Editing a minibinder against a MarR-type HTH protein

The target is an HTH marR-type domain-containing protein from Cellvibrionales.

Target sequence: MARTNKRAKDNITEEAFQKLLDSPPPASLLPLTLNAFYWVDDSLQNLLKKNGWPNITRLQSQVLTCIDYGLIRTADIARHGGVSRQVVNRSVNELVNLGFLELTPDPDDKRAKVIEPTEEGKRIVLCALESLNEIEKVLAERIGADKLKLLRDILEMPRGAPLE

Starting binder sequence: SSRKVFHLFAKIARELWDDPDLTVEEIEEKFLDFVEEVLGDLEEEDAEAALKLAEKELAKVKEKDPSNRFLWIPALRRVRNFYIAAKL

Predicted structure:
Amino acid sequence: MARTNKRAKDNITEEAFQKLLDSPPPASLLPLTLNAFYWVDDSLQNLLKKNGWPNITRLQSQVLTCIDYGLIRTADIARHGGVSRQVVNRSVNELVNLGFLELTPDPDDKRAKVIEPTEEGKRIVLCALESLNEIEKVLAERIGADKLKLLRDILEMPRGAPLE
Amino acid sequence: SSRKVFHLFAKIARELWDDPDLTVEEIEEKFLDFVEEVLGDLEEEDAEAALKLAEKELAKVKEKDPSNRFLWIPALRRVRNFYIAAKL
Repeated sequence: MARTNKRAKDNITEEAFQKLLDSPPPASLLPLTLNAFYWVDDSLQNLLKKNGWPNITRLQSQVLTCIDYGLIRTADIARHGGVSRQVVNRSVNELVNLGFLELTPDPDDKRAKVIEPTEEGKRIVLCALESLNEIEKVLAERIGADKLKLLRDILEMPRGAPLE
Repeated sequence: SSRKVFHLFAKIARELWDDPDLTVEEIEEKFLDFVEEVLGDLEEEDAEAALKLAEKELAKVKEKDPSNRFLWIPALRRVRNFYIAAKL
């Protein structure tokens, strides 16, 4: 009973998620952006695995993206990345254990630490960037380069502060 | 050095993330300062390529919206990533 219920529940969840991926408008913007992120991230993980890298979690991928954009303090990642400081610390420690990151004393605050990529961390980041370029090339072939450019331009427009 | 380039990138990016009052002139000056640091730490052929990349990135930001601080971070990143690749 419990095993059957878990299997059935997992199947229902997967089917609902697949329909969200395949649904045409008027799906709300929130699931549309989630679907796009999942598709890009799944594609990235597949290409990283193909190149011999370990799979990383979606949260680890988001933390690495923040670091890649210059957020090298856990407080800054939490503030700008929308995740709790505890979650950021755990993900950073996991990435340190994988050999991609290291923590060093903050020269501006001896009680704090900054996050730096290791040599292997730099290599996975460069591989990820090459993979993302390939992903976007393939997407442009599938949906049209003009449409992808328009989507990028729209996403780059300033949105102002989140609604209060 | 490689550490200096990484830390200068992170310093400028933090300012772009945190300071909504930066002027376009201040941001462009920071971008050009970063580019000079990168060029000074690369061999001539790589420095020439990095300069062309930086000029292309600067032109793209200026054409789209140089007052949007968040367009500058990807521009800095591309120059930094070229530097990282050249040093690996």

All structures and binding outcomes here are computational predictions, not measurements.

The first step makes L71I and I73Y in the binder's fourth helix, and the pair is predicted to be strongly deleterious. Originally, binder L71 rests against target E156, and I73 against target Y69. The variant cannot be placed reliably on the target, and neither edit can be singled out. The starting design remains the reference.

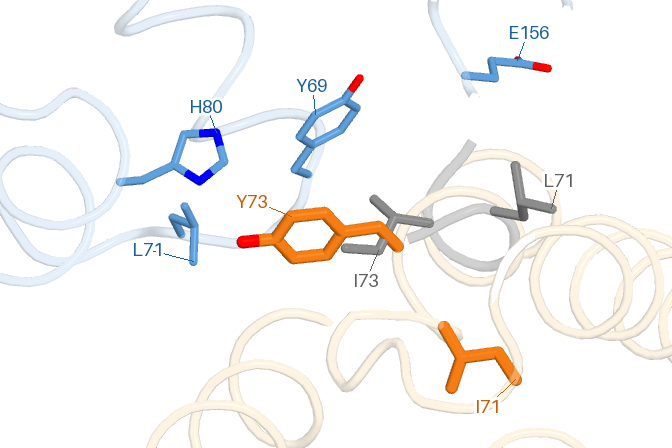
Binder edits L71I and I73Y, with old side chains gray, new ones orange, and target Y69, L71, H80 and E156 blue. Dashes in these pictures mark polar contacts in a single prediction; the discussion ignores those that don't recur across predictions.

P74S, in the same helix, gives a better predicted binder. The proline lies against target Y69, whereas serine only grazes it. Elsewhere, binder F70 now meets that tyrosine, and binder R3 gains a salt bridge to target E102. Removing a rigid proline may let the helix settle more favorably. This variant becomes the reference.

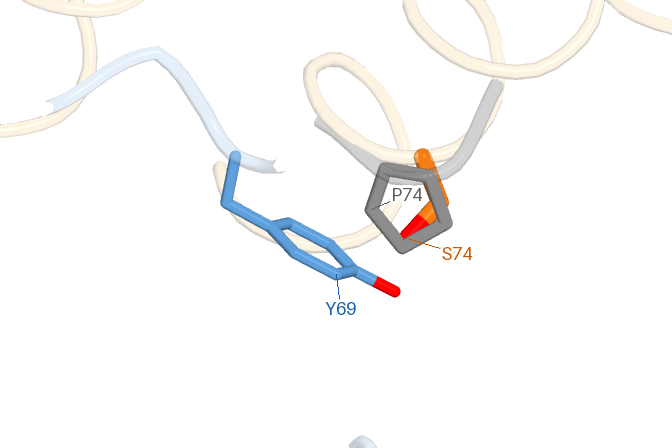
P74S beside target Y69.

With F9K, in the first helix, the design is predicted to bind far more weakly. The phenylalanine covers target Y69 and G70; lysine trades this for a hydrogen bond to the backbone of target D68, and binder W17 loses its bond to the target's Y69 backbone. A flexible, charged chain is probably a poor substitute for the ring's flat surface.

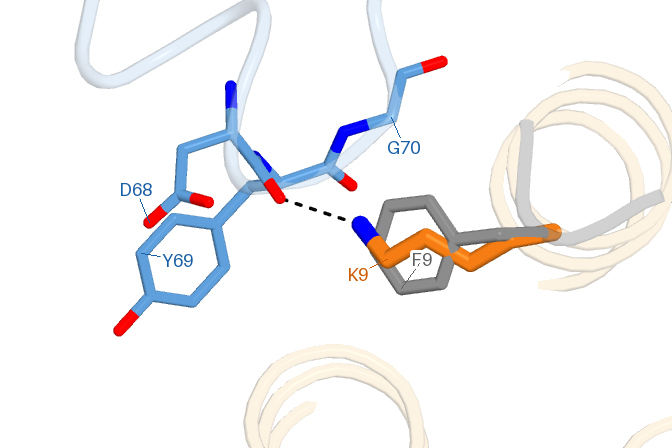
F9K with target D68, Y69 and G70.

N68R, in the loop before the fourth helix, is predicted to be neutral. Both residues hydrogen-bond to the backbone of target E156, and the added charge finds no salt bridge. The reference keeps its asparagine.

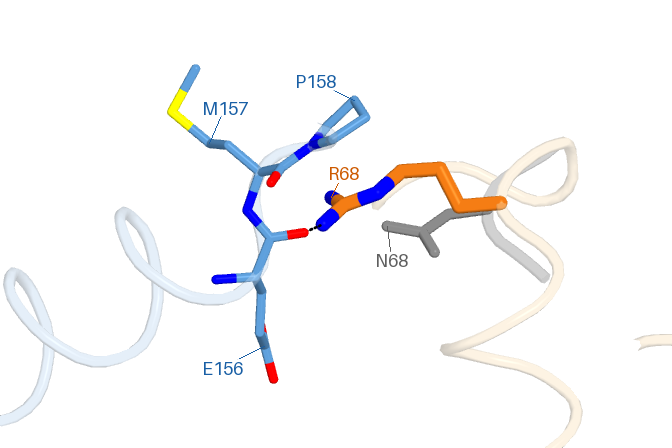
N68R near target E156, M157 and P158.

The next step combines F9K with W17R, both in the first helix, and yields a poorer predicted binder. Lysine again gives up the packing on target Y69 and G70. Arginine preserves the tryptophan's contacts with the target's Y69 backbone and L71, but leaves target H80. The setback is smaller than with F9K alone, suggesting that W17R partly compensates. The pair is dropped.

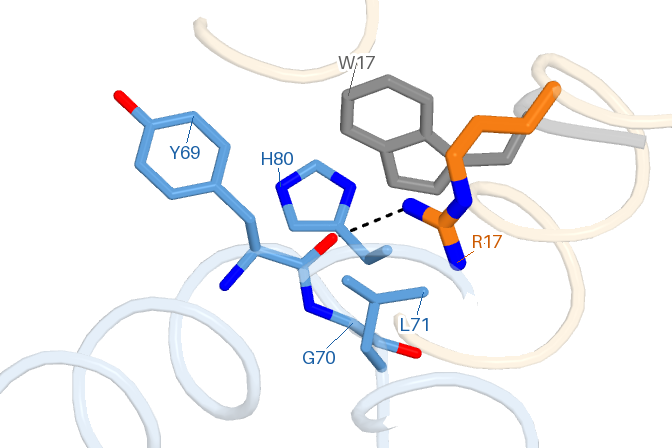
W17R with target Y69, G70, L71 and H80.

Pairing W17R with N68R is predicted to be severely deleterious. The original residues hydrogen-bond to the target backbone at Y69 and E156, respectively, but the variant has no dependable binding geometry, so there are no new contacts to explain the loss.

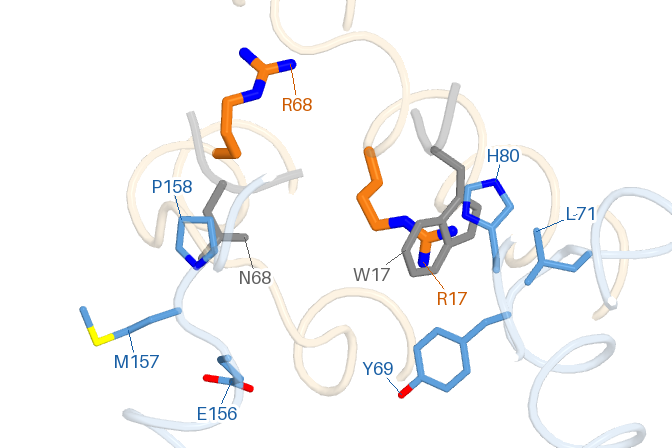
W17R and N68R overlaid on the reference pose, with target Y69, L71, H80 and E156 to P158.

A85G and L88I, in the fourth helix and the tail beyond it, leave predicted binding about the same. Glycine gives up most of the alanine's contact with target L126, while isoleucine lies against target K122, R123 and L126 just as leucine does. This end seems to tolerate modest changes of shape. Neither edit is carried forward.

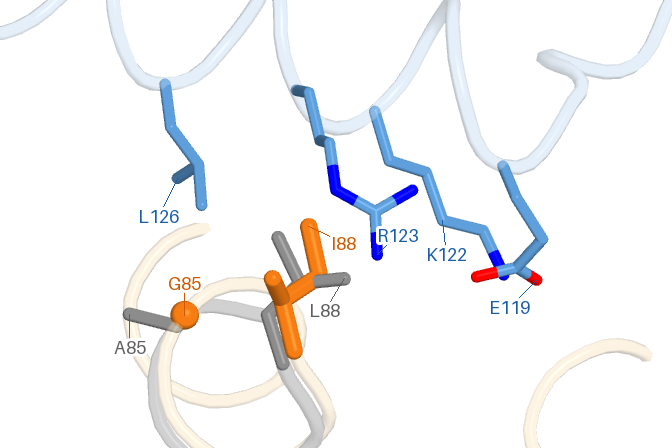
A85G and L88I with target E119, K122, R123 and L126.

A13L, in the first helix, makes a much poorer predicted binder. Alanine just brushes target Y69 and G70, and leucine presses against both. However, binder F9 loses its packing on target Y69, binder R77 its packing on target D68, and binder D18 its salt bridge to target R79. The extra bulk probably displaces more useful contacts, and alanine stays.

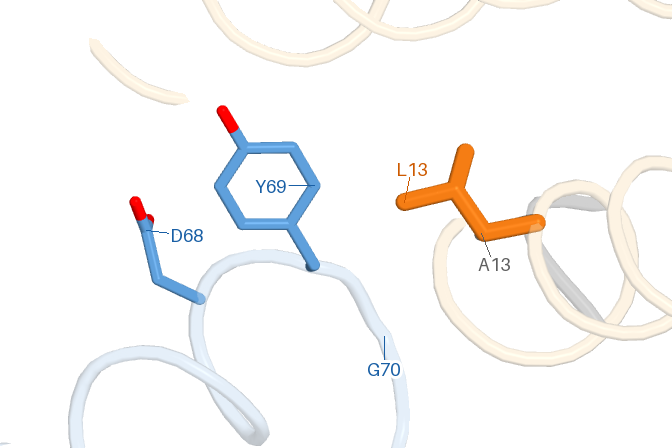
A13L facing target D68, Y69 and G70.

Together, W17H in the first helix and R77N in the fourth are predicted to be deleterious. Histidine scarcely reaches target Y69 and L71 and lacks the tryptophan's backbone hydrogen bond. Asparagine still meets target Y69, but replaces the arginine's salt bridge to target D68 with hydrogen bonds. Either loss could matter, and both edits are set aside.

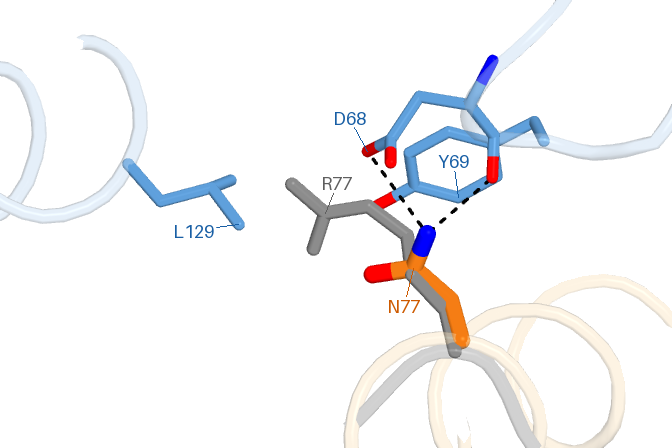
R77N with target D68, Y69 and L129.

R3H, early in the first helix, is predicted to be neutral. Arginine forms salt bridges with E102 and E116 on the target's strands, while histidine offers only a hydrogen bond to E116. Those charge pairs apparently add little, perhaps because water competes for them.

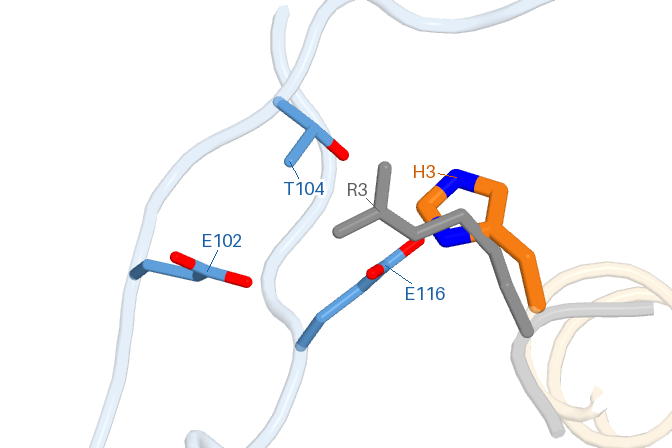
R3H opposite target E102, T104 and E116.

With R3K, the design is predicted to bind about as tightly as the reference. Lysine holds the salt bridge to target E116 but not to E102, again suggesting that the latter is dispensable.

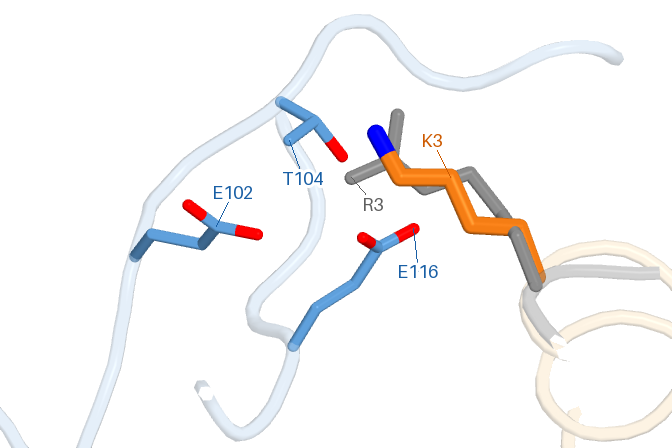
R3K near target E102, T104 and E116.

R77Y produces a poorer predicted binder. Tyrosine maintains the packing against target D68 and Y69 and also reaches target L129, but cannot form the salt bridge to D68. Binder R80 loses its hydrogen bond to that aspartate's backbone too. Both variants lacking binder R77 fare worse, which suggests that its charge is worth more than added packing.

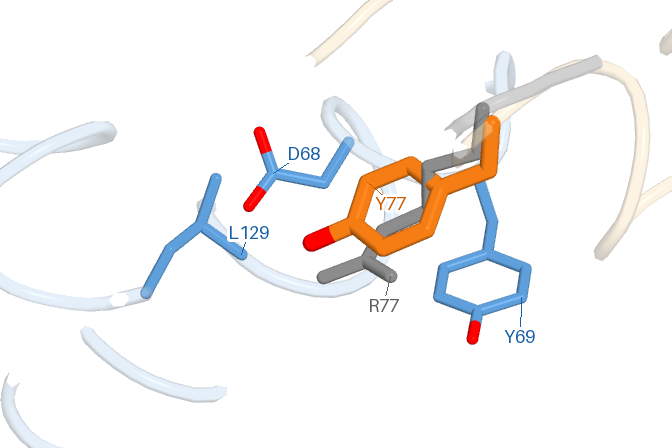
R77Y beside target D68, Y69 and L129.

W17L is predicted to be neutral and is not kept. Leucine only skims target L71 and H80 and makes no hydrogen bond to the target's Y69 backbone, so the large ring seems unnecessary. Binder D18 also no longer sits close to target D76, and relief of that repulsion may offset the lost contacts.

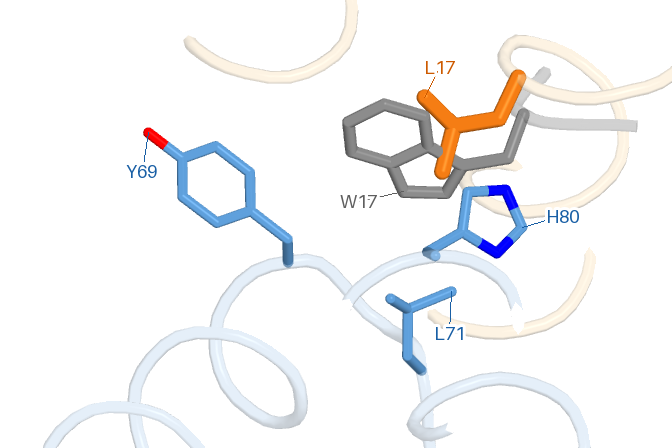
W17L with target Y69, L71 and H80.

S74G makes no appreciable difference to predicted binding, so serine stays. Glycine lacks even the serine's faint contact with target Y69. This supports the idea that the benefit of P74S comes from removing proline rather than from adding a hydroxyl.

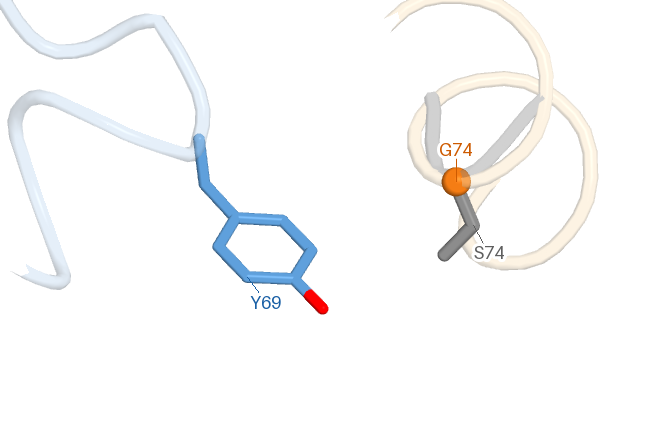
S74G next to target Y69.

R3Q is predicted to be neutral. Glutamine lies against target E116 and hydrogen-bonds to it, with neither of the arginine's salt bridges. A polar partner for that glutamate seems sufficient, and the reference is unchanged.

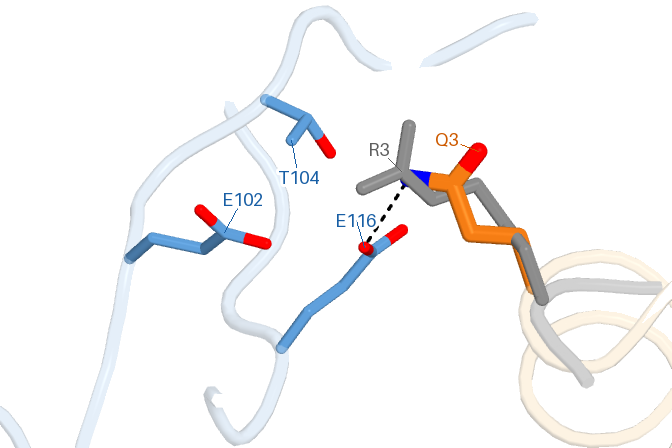
R3Q facing target E102, T104 and E116.

With W17R alone, the design is predicted to bind more tightly and becomes the reference. Arginine retains the hydrogen bond to the target's Y69 backbone and the contact with target L71, but lets go of target H80. Binder A10 gains contact with target G70, while binder D18 loses both its repulsive approach to target D76 and its salt bridge to target R79. Arginine may suit this site as a slimmer residue that still donates a hydrogen bond, since leucine brings several of the same shifts without the bond or the benefit. The earlier result with N68R shows that individually acceptable edits need not combine well.

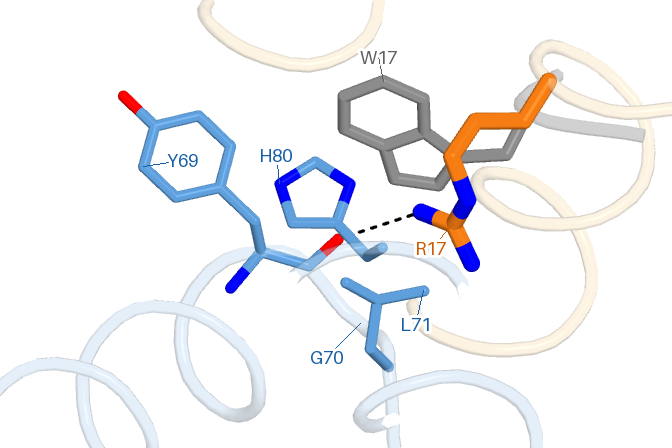
W17R among target Y69, G70, L71 and H80.

L8F in the first helix and R80Y in the fourth are together predicted to be beneficial, and both are kept. Neither residue at binder position 8 makes a lasting target contact. At position 80, arginine's salt bridge and backbone hydrogen bond to target D68 give way to a glancing contact between tyrosine and target P117. These local changes do not explain the gain, but elsewhere binder F9 now meets target D68, binder R14 meets target R73, and binder R17 adds a hydrogen bond to the target's G70 backbone. The first helix may be seated better, though neither edit can take the credit alone.

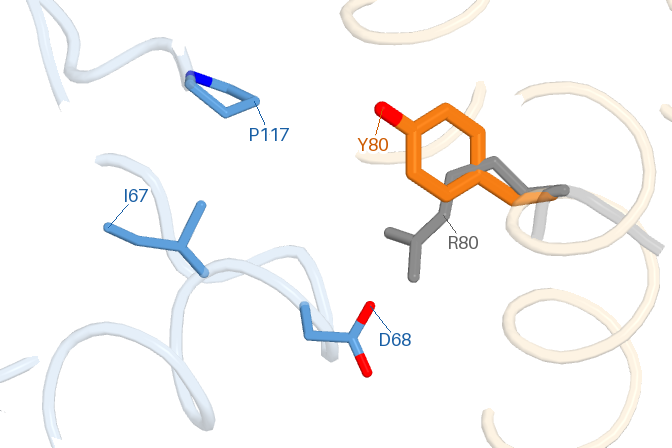
R80Y with target I67, D68 and P117.

The best design overall carries L8F, W17R, P74S and R80Y. It has a confidently modelled interface and is a far better predicted binder than the start.

Final binder sequence: SSRKVFHFFAKIARELRDDPDLTVEEIEEKFLDFVEEVLGDLEEEDAEAALKLAEKELAKVKEKDPSNRFLWISALRRVYNFYIAAKL

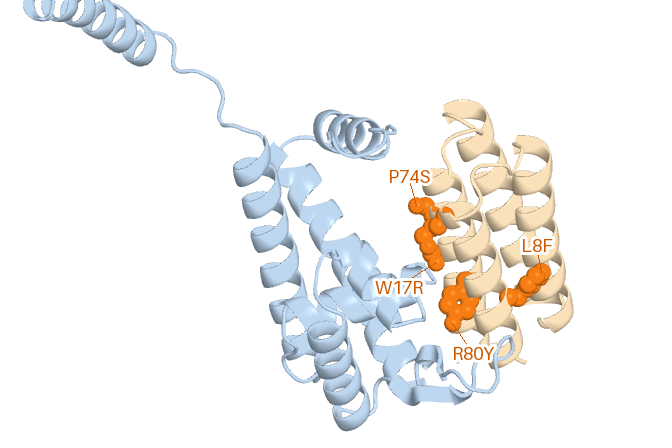
The whole final complex, with the target pale blue, the binder pale orange and side chains that differ from the start as orange spheres.

The predictions favor a binder that fits closely around target D68, Y69, G70 and L71, where a helix runs into a loop. On the binder's first helix, that means an aromatic ring at position 9, a small residue at 13, and arginine at 17 to hydrogen-bond with the target backbone. On the fourth helix, they favor arginine at 77 paired with target D68, and serine or glycine over proline at 74. Binder F8 and Y80 are supported only as a pair.

The edges look more forgiving: binder position 3 accepts several polar side chains facing target E116, and positions 85 and 88 tolerate modest changes near target L126. Binder F6 against target I72 and P117, and binder K64 paired with target D153 and E156, also form part of the modelled interface, but their importance is untested. The predictions argue against lysine at binder position 9, bulk at 13, losing the charge at 77, and combining L71I with I73Y or W17R with N68R.